Mutating a nanobody against a bacterial pleckstrin homology domain protein

The starting design was a nanobody that sat against the strands of a bacterial pleckstrin homology domain-containing protein from Planococcaceae, using all three CDR loops and some framework. Every structure and change in binding described here was computed, and none was measured.

Target: MAHKIAYYQVERQIDFHFVQKREESTEYLHATPEGISCKRRRYSWEQLHDISYKPFSSGEGLLYLHTFQGMFSYRVKDNPQHFVNYVKEQVERN

Starting nanobody: EVQLVESGGGLVQPGRSLTLSCAASGFGADIDDATWYRQAPGKQRELVAFISFSQIIYADSVKGRFTISRDNAKNSIYLQMNSLRPEDTALYYCAADIQLAYPLGELKYYWGQGTQVTVSS

Folding the sequences together gives this model.
Amino acid sequence: MAHKIAYYQVERQIDFHFVQKREESTEYLHATPEGISCKRRRYSWEQLHDISYKPFSSGEGLLYLHTFQGMFSYRVKDNPQHFVNYVKEQVERN
Amino acid sequence: EVQLVESGGGLVQPGRSLTLSCAASGFGADIDDATWYRQAPGKQRELVAFISFSQIIYADSVKGRFTISRDNAKNSIYLQMNSLRPEDTALYYCAADIQLAYPLGELKYYWGQGTQVTVSS
Repeated sequence: MAHKIAYYQVERQIDFHFVQKREESTEYLHATPEGISCKRRRYSWEQLHDISYKPFSSGEGLLYLHTFQGMFSYRVKDNPQHFVNYVKEQVERN
Repeated sequence: EVQLVESGGGLVQPGRSLTLSCAASGFGADIDDATWYRQAPGKQRELVAFISFSQIIYADSVKGRFTISRDNAKNSIYLQMNSLRPEDTALYYCAADIQLAYPLGELKYYWGQGTQVTVSS
């Protein structure tokens, strides 16, 4: 089915009194025909050379996107193995 | 190394416009959110405008006159300042959370050195 995975994102927000604070929100990574995308960033299939996942004991974990510009991490809510497998197939074809 | 670089300041007459730019230098460094601050001599630094992927906020004193925007392709944040007034005179700073590609995609907060805006007859 749709290849997306939820991740936690810490956002800086400003309240009514102009006090800055950090709040956590849920955002999504999507595997699309062009690559991986989220609200904040795009990764073309040519830019990606691998993806990996390091689980925590809580069931959450870190998903790593390995790009030619460096490694980007996402704190994921659930085991993303299906997403990882799909992405690895796409990277191998490119 | 990553740096935030402001530009676009200058001396202008009241009622005129300026566009400030804030660009992140350094490959693999992306702006996640940004704040424009300003500080006039002898006054406290104040927030002027804030932009993130979910929120845009303006100080009451600039609402309707200033517009913050982003261009992710250029990794830049802009402040369009219209209908400038003498009280807008200040050193304008950009501050931003920057997502670094290496090592491990760290999110760090950076400050620029500022660009001077002077509104005078």

Numbering is sequential along each chain, and residues are the nanobody's unless marked as the target's. In CDR1, Asp30, Asp32 and Asp33 formed salt bridges with target Arg41, Arg40 and Arg12, respectively. In CDR2, Phe53 rested on target Arg40, Gln55 hydrogen-bonded to the backbone of target Ile14, and Ile57 covered target Ile14 and Phe18. In CDR3, Asp97 paired with target Arg12 and Arg22, while Ala101 lay against target Phe72.

1. Q99E+L104F was predicted to bind more weakly than the start. In CDR3, Gln99 had made no steady contact, and Leu104 had only grazed target Tyr64 and Ser73. The variant could not be placed reliably, so the contacts did not reveal whether the added charge or the larger ring was responsible.

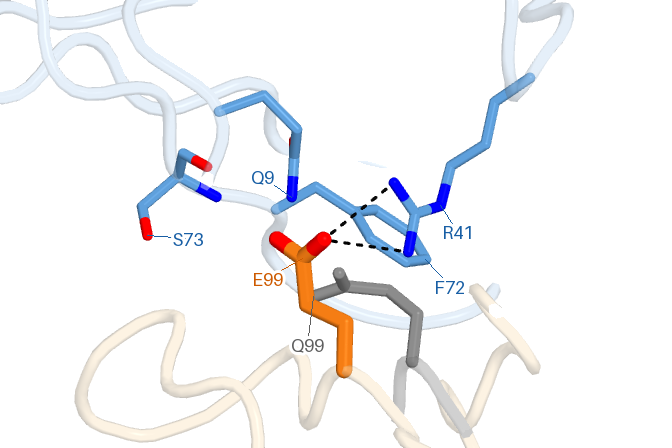
Q99E with target Gln9, Arg41, Phe72 and Ser73, showing the old side chain in gray, the new one in orange and target residues in blue. The close-ups each come from a single predicted structure, whose polar contacts are dashed; a bond that most other predictions lack is treated as absent in the text.

2. G28N+F53D made predicted binding far weaker. Gly28 in CDR1 had brushed target Gln69, and Phe53 had leaned on target Arg40. No dependable pose emerged. Aspartate might seem a natural partner for arginine, but it lacks the broad packing surface of a ring. Losing a flexible glycine may also have mattered.

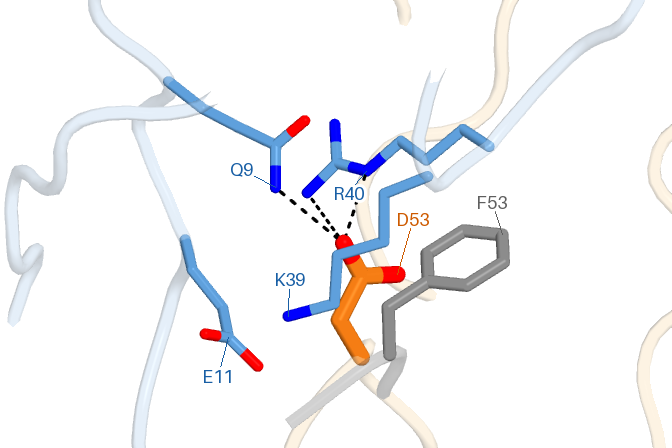
F53D with target Gln9, Glu11, Lys39 and Arg40.

3. F53Y+Q55L was also expected to bind far more weakly, and its position on the target was uncertain. Tyrosine added a hydroxyl to the ring that had met target Arg40. Leucine removed the amide of Gln55, which had lain along target Gln13 and bonded to the backbone of target Ile14. Either CDR2 mutation could have caused the drop.

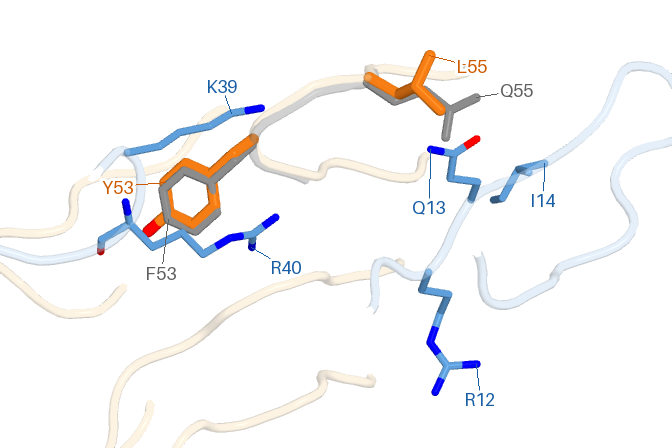
F53Y+Q55L laid onto the earlier design's pose, with target Arg12, Gln13, Ile14, Lys39 and Arg40.

4. With I57T, the nanobody was predicted to bind more weakly. Ile57 had covered the hydrophobic pair of target Ile14 and Phe18. The smaller, more polar threonine probably suited that patch less well, though there was no trustworthy pose to confirm it.

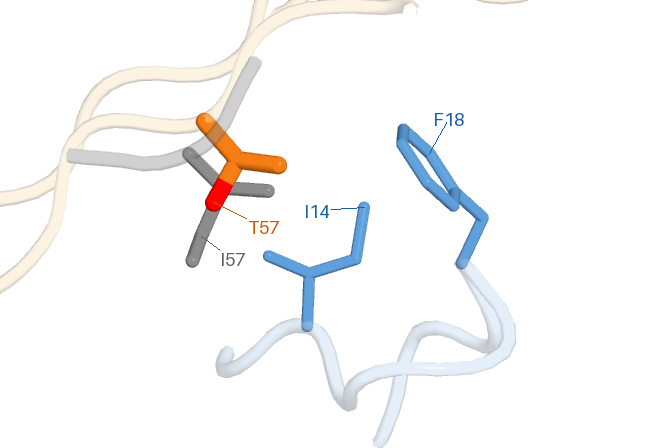
I57T with target Ile14 and Phe18.

5. Q99E alone left predicted binding about the same, so the start remained the best design so far. Glu99 hydrogen-bonded to target Gln9, where glutamine had lacked a steady partner, and framework Asn72 gained bonds to target Arg40 and Arg41. These contacts brought no clear benefit. The result suggested that the first variant had suffered from L104F, alone or in combination.

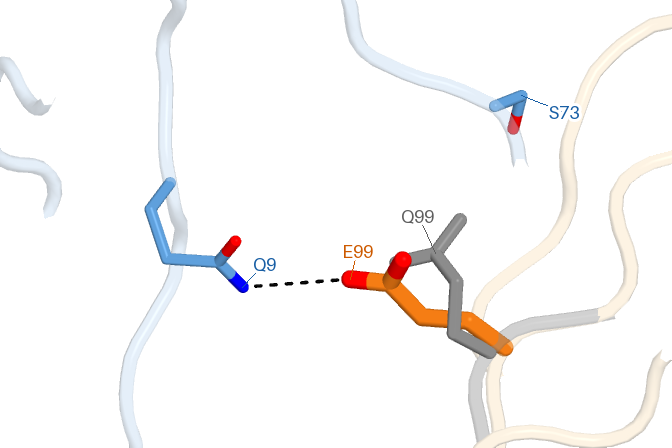
Q99E with target Gln9 and Ser73, the old binder laid onto the new pose.

6. D30Y was predicted to bind more tightly and became the best design so far. Tyrosine gave up the salt bridge to target Arg41 but still lay against that residue, while also reaching target Phe72 and hydrogen-bonding to the backbone of target Gln69. Elsewhere, Ser54 bonded to target Lys39 and Ala101 met target Gly70. In this setting, the wider contact apparently outweighed the lost charge pair.

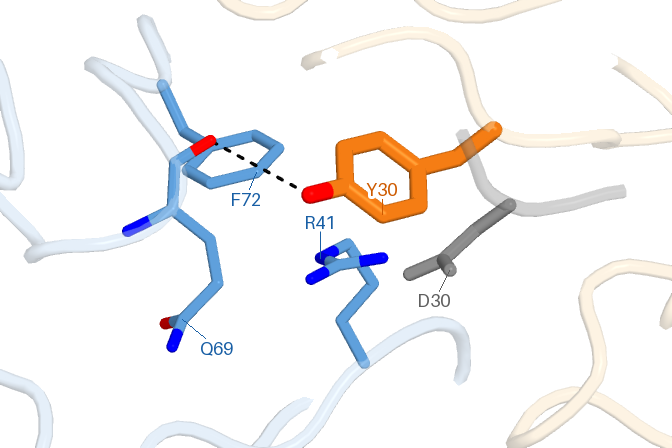
D30Y with target Arg41, Gln69 and Phe72.

7. L107F weakened predicted binding relative to the Tyr30 design. Leu107 in CDR3 had lightly touched target Gln9, Val10 and Arg22, whereas phenylalanine skimmed only the first. The rigid ring may have fitted less well, but such faint contacts explained little.

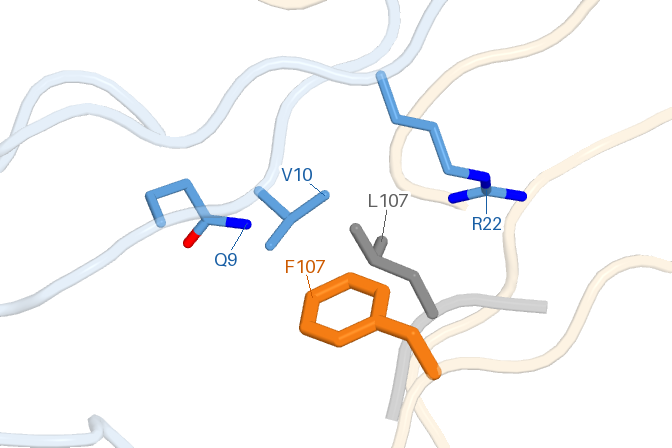
L107F with target Gln9, Val10 and Arg22.

8. The F53W variant was computed to bind more weakly. Phenylalanine had packed against target Lys39 and Arg40. Tryptophan kept the arginine contact and bonded through its backbone to target Glu11, but both it and Ser54 lost hold of target Lys39. The bulkier ring may have shifted CDR2 at a cost that new contacts elsewhere did not repay.

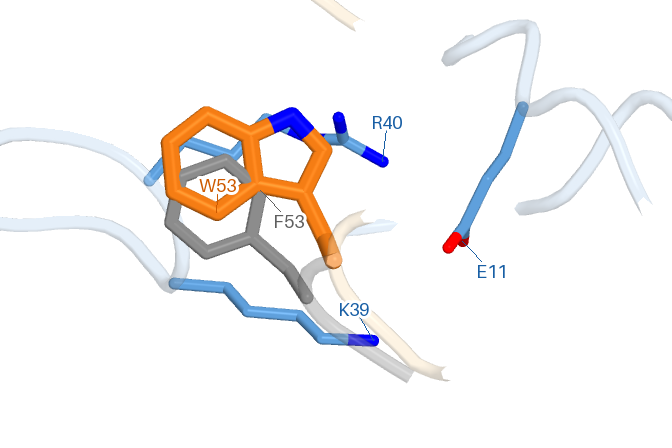
F53W with target Glu11, Lys39 and Arg40.

9. D32T+Q99E tightened predicted binding, and both mutations were carried forward with Tyr30. Thr32 gave up the salt bridge to target Arg40 and only brushed target Gln9, Val10 and Glu11, while Glu99 grazed target Gln9 and Ser73. The gains lay elsewhere in CDR1: Phe27 met target Met71, and Tyr30 and Asp33 bonded to the target backbone at Met71 and Arg12, respectively. The loop may have settled more favorably. Q99E had been neutral earlier, which hinted at a role for D32T, but that mutation was not tested alone.

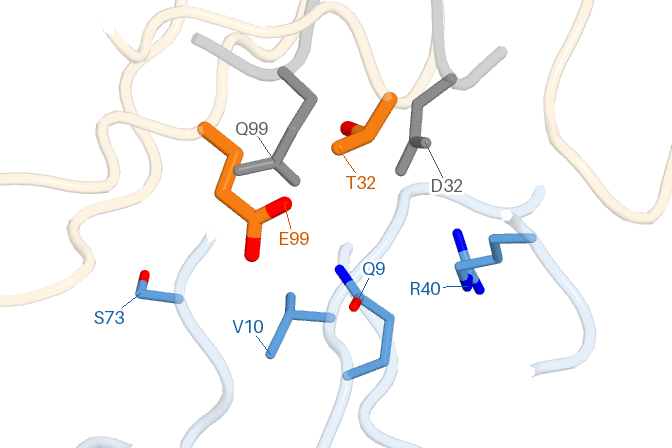
D32T+Q99E with target Gln9, Val10, Arg40 and Ser73.

10. Y30F was predicted to bind more weakly than this new best design so far. Tyr30 had rested on target Met71 and Phe72 and bonded to the methionine's backbone. Without its hydroxyl, the ring lay on target Arg40 and Arg41 instead, and the CDR3 backbone lost bonds to target Tyr64 and Ser73. The hydroxyl had probably helped hold the ring in place.

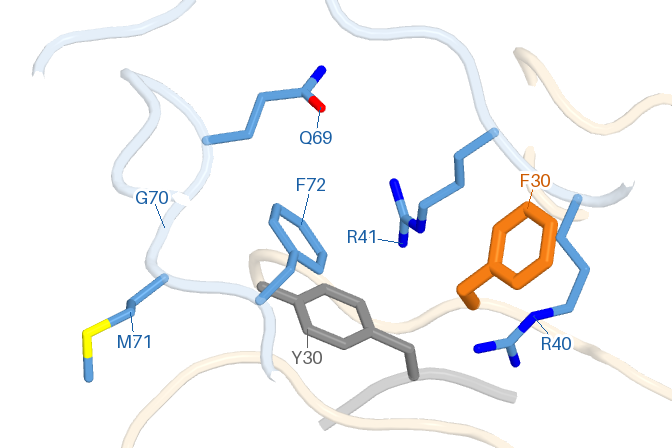
Y30F with target Arg40, Arg41, Met71 and Phe72.

11. D97Y brought a large fall in predicted binding. Asp97 had formed salt bridges with both target Arg12 and Arg22, which a bulky, neutral tyrosine cannot do. That loss was a likely cause, although the variant found no convincing pose.

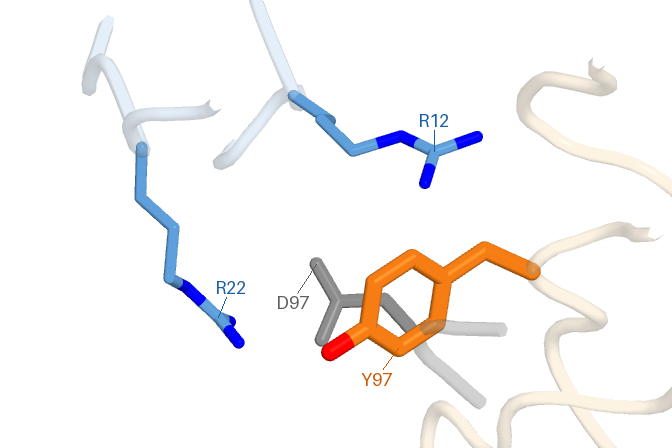
D97Y with target Arg12 and Arg22.

12. Q55M was expected to bind far more weakly. Methionine packed against target Gln13 and Ile14 but lost glutamine's hydrogen bond to the target backbone. In CDR1, the Phe27 contact and Tyr30 bond to target Met71 also disappeared. Since the two side chains are similar in length, the amide was probably what mattered.

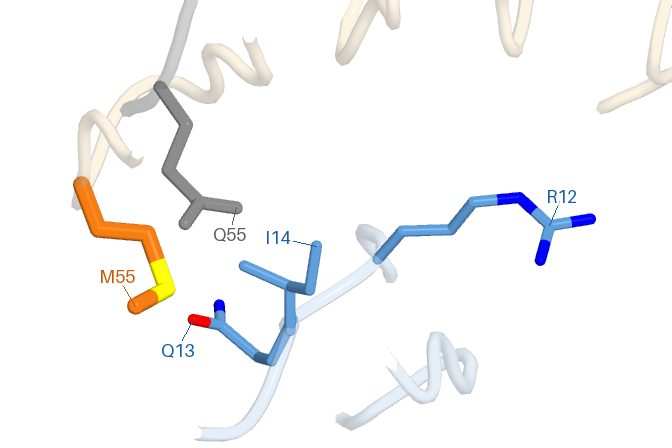
Q55M with target Arg12, Gln13 and Ile14.

13. For Y30R+T32N, modelled binding was far weaker. Arg30 abandoned tyrosine's contacts with target Met71 and Phe72 and put a positive charge beside target Arg41. Asn32 bonded to target Arg40 and the backbone of target Val10, where threonine had made only glancing contacts. Charge repulsion was a plausible cause, but the two mutations were not separated.

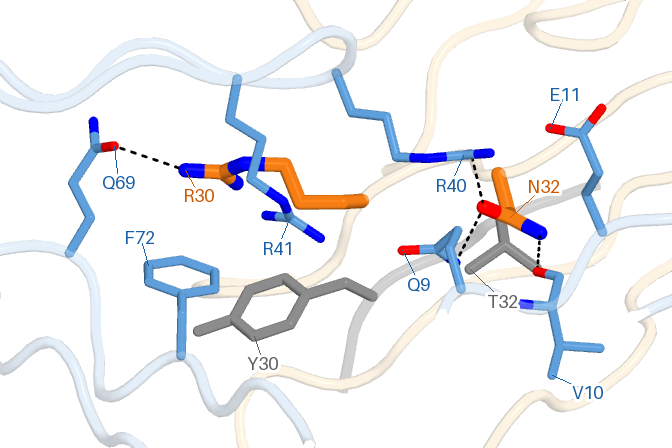
Y30R+T32N with target Val10, Arg40, Arg41 and Phe72.

14. Y58F+D97L was predicted to bind far more weakly, with no reliable placement on the target. Tyr58 in CDR2 had scarcely reached target Phe18, while Asp97 had held target Arg12 and Arg22. Losing that charge seemed the likelier explanation, in line with D97Y, though Y58F could have contributed.

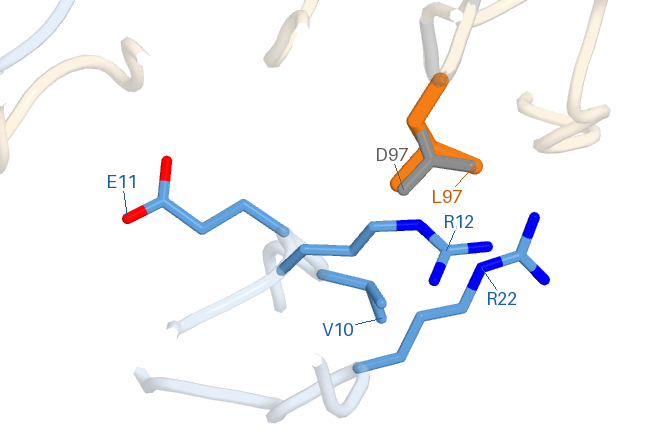
D97L laid onto the earlier design's pose, with target Val10, Glu11, Arg12 and Arg22.

15. Y30D was predicted to bind more tightly, and it joined Thr32 and Glu99 in the best design so far. The restored aspartate left target Met71 but kept contact with target Phe72 and formed salt bridges with both target Arg40 and Arg41. At the start it had bridged only the latter, and tyrosine had been preferred. One reading is that removing Asp32 had freed target Arg40 for Asp30, so the better residue here depended on its neighbors.

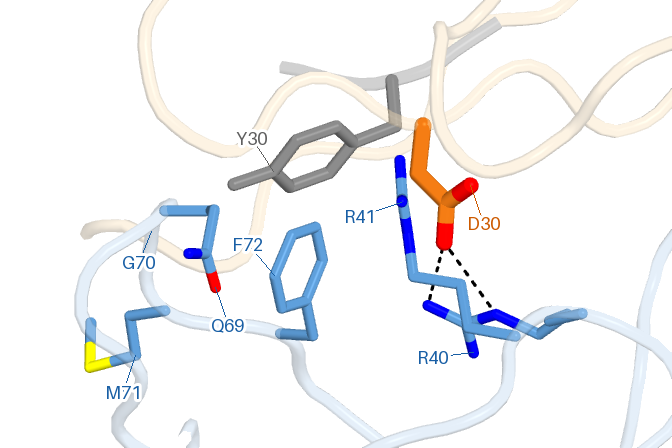
Y30D with target Arg40, Arg41, Met71 and Phe72.

16. Y102F+L107V loosened predicted binding. Tyr102 had rested on target Met71, whereas phenylalanine found no lasting partner. Leu107 had by now settled against target Val10 and Arg22, with a bond from its backbone to the arginine, which the shorter valine hardly reached. Both CDR3 positions lost contact, so either could have been responsible.

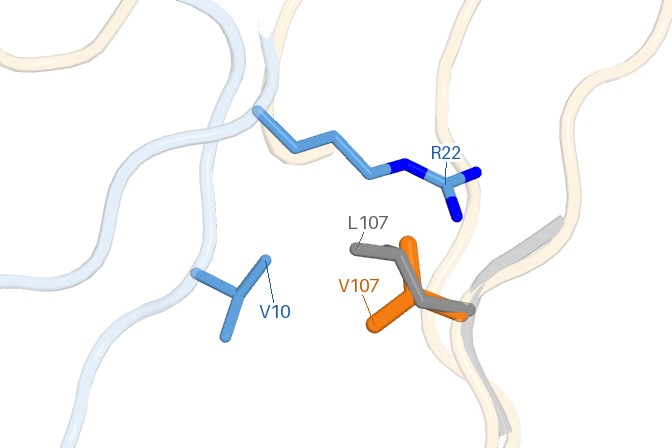
L107V with target Val10 and Arg22.

17. D97E was computed to bind more weakly despite keeping the charge. Glutamate still touched target Arg12 but formed a salt bridge only with target Arg22. Asp33 picked up the vacated bridge, while Thr35 and Phe50 lost target Gln20 and Ile57 lost target Ile14. One extra methylene seemed enough to disturb the surrounding fit.

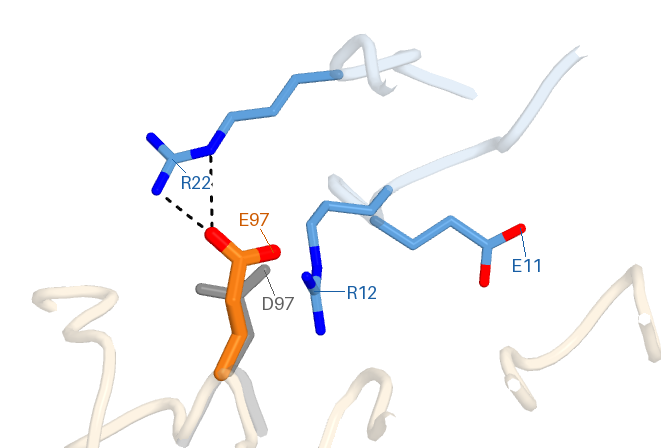
D97E with target Glu11, Arg12 and Arg22.

18. With A101M, predicted binding became far weaker. Alanine had nestled among target Tyr64, Met71, Phe72 and Ser73, but methionine touched only target Met71. Phe27, Ala29 and Ser52 lost contacts too. The site probably had too little room for a long side chain.

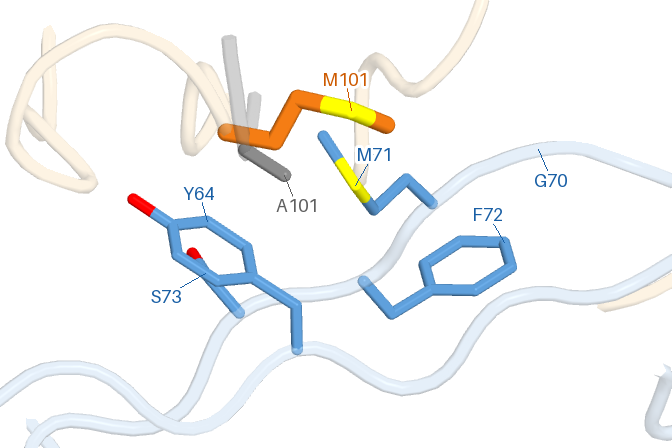
A101M with target Tyr64, Gly70, Met71, Phe72 and Ser73.

The best design overall was variant 15, which was predicted to bind far more tightly than the start, with moderate confidence in its modelled interface. Because position 30 had returned to aspartate, it differed from the start only by D32T+Q99E. In this complex, Glu99 joined Asp30 in forming a salt bridge with target Arg40.

Final nanobody: EVQLVESGGGLVQPGRSLTLSCAASGFGADITDATWYRQAPGKQRELVAFISFSQIIYADSVKGRFTISRDNAKNSIYLQMNSLRPEDTALYYCAADIELAYPLGELKYYWGQGTQVTVSS

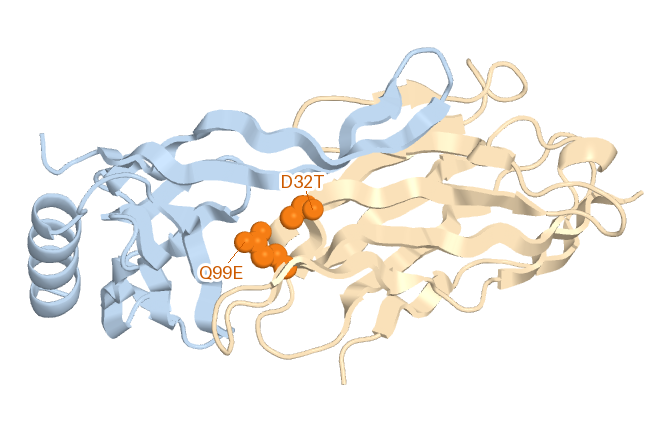
The whole final complex, with the target in pale blue, the binder in pale orange and the side chains that differ from the start as orange spheres.

For this target, the predictions favor carefully placed acids facing two pairs of arginines. Target Arg12 and Arg22 are best served by aspartate at nanobody position 97, where even glutamate fell short. Target Arg40 and Arg41 favor Asp30 when Thr32 and Glu99 accompany it, although tyrosine did better at position 30 beside the original Asp32 and Gln99. These three positions are best chosen together.

Around the charges, the predictions favor phenylalanine at 53 against target Lys39 and Arg40, glutamine at 55 to bond with the target backbone, hydrophobic isoleucine at 57 over target Ile14 and Phe18, a small alanine at 101, and leucine at 107 beside target Val10 and Arg22. They argue against a neutral residue at 97, a nonpolar one at 55, extra bulk at 53, 101 or 107, and probably a positive charge at 30.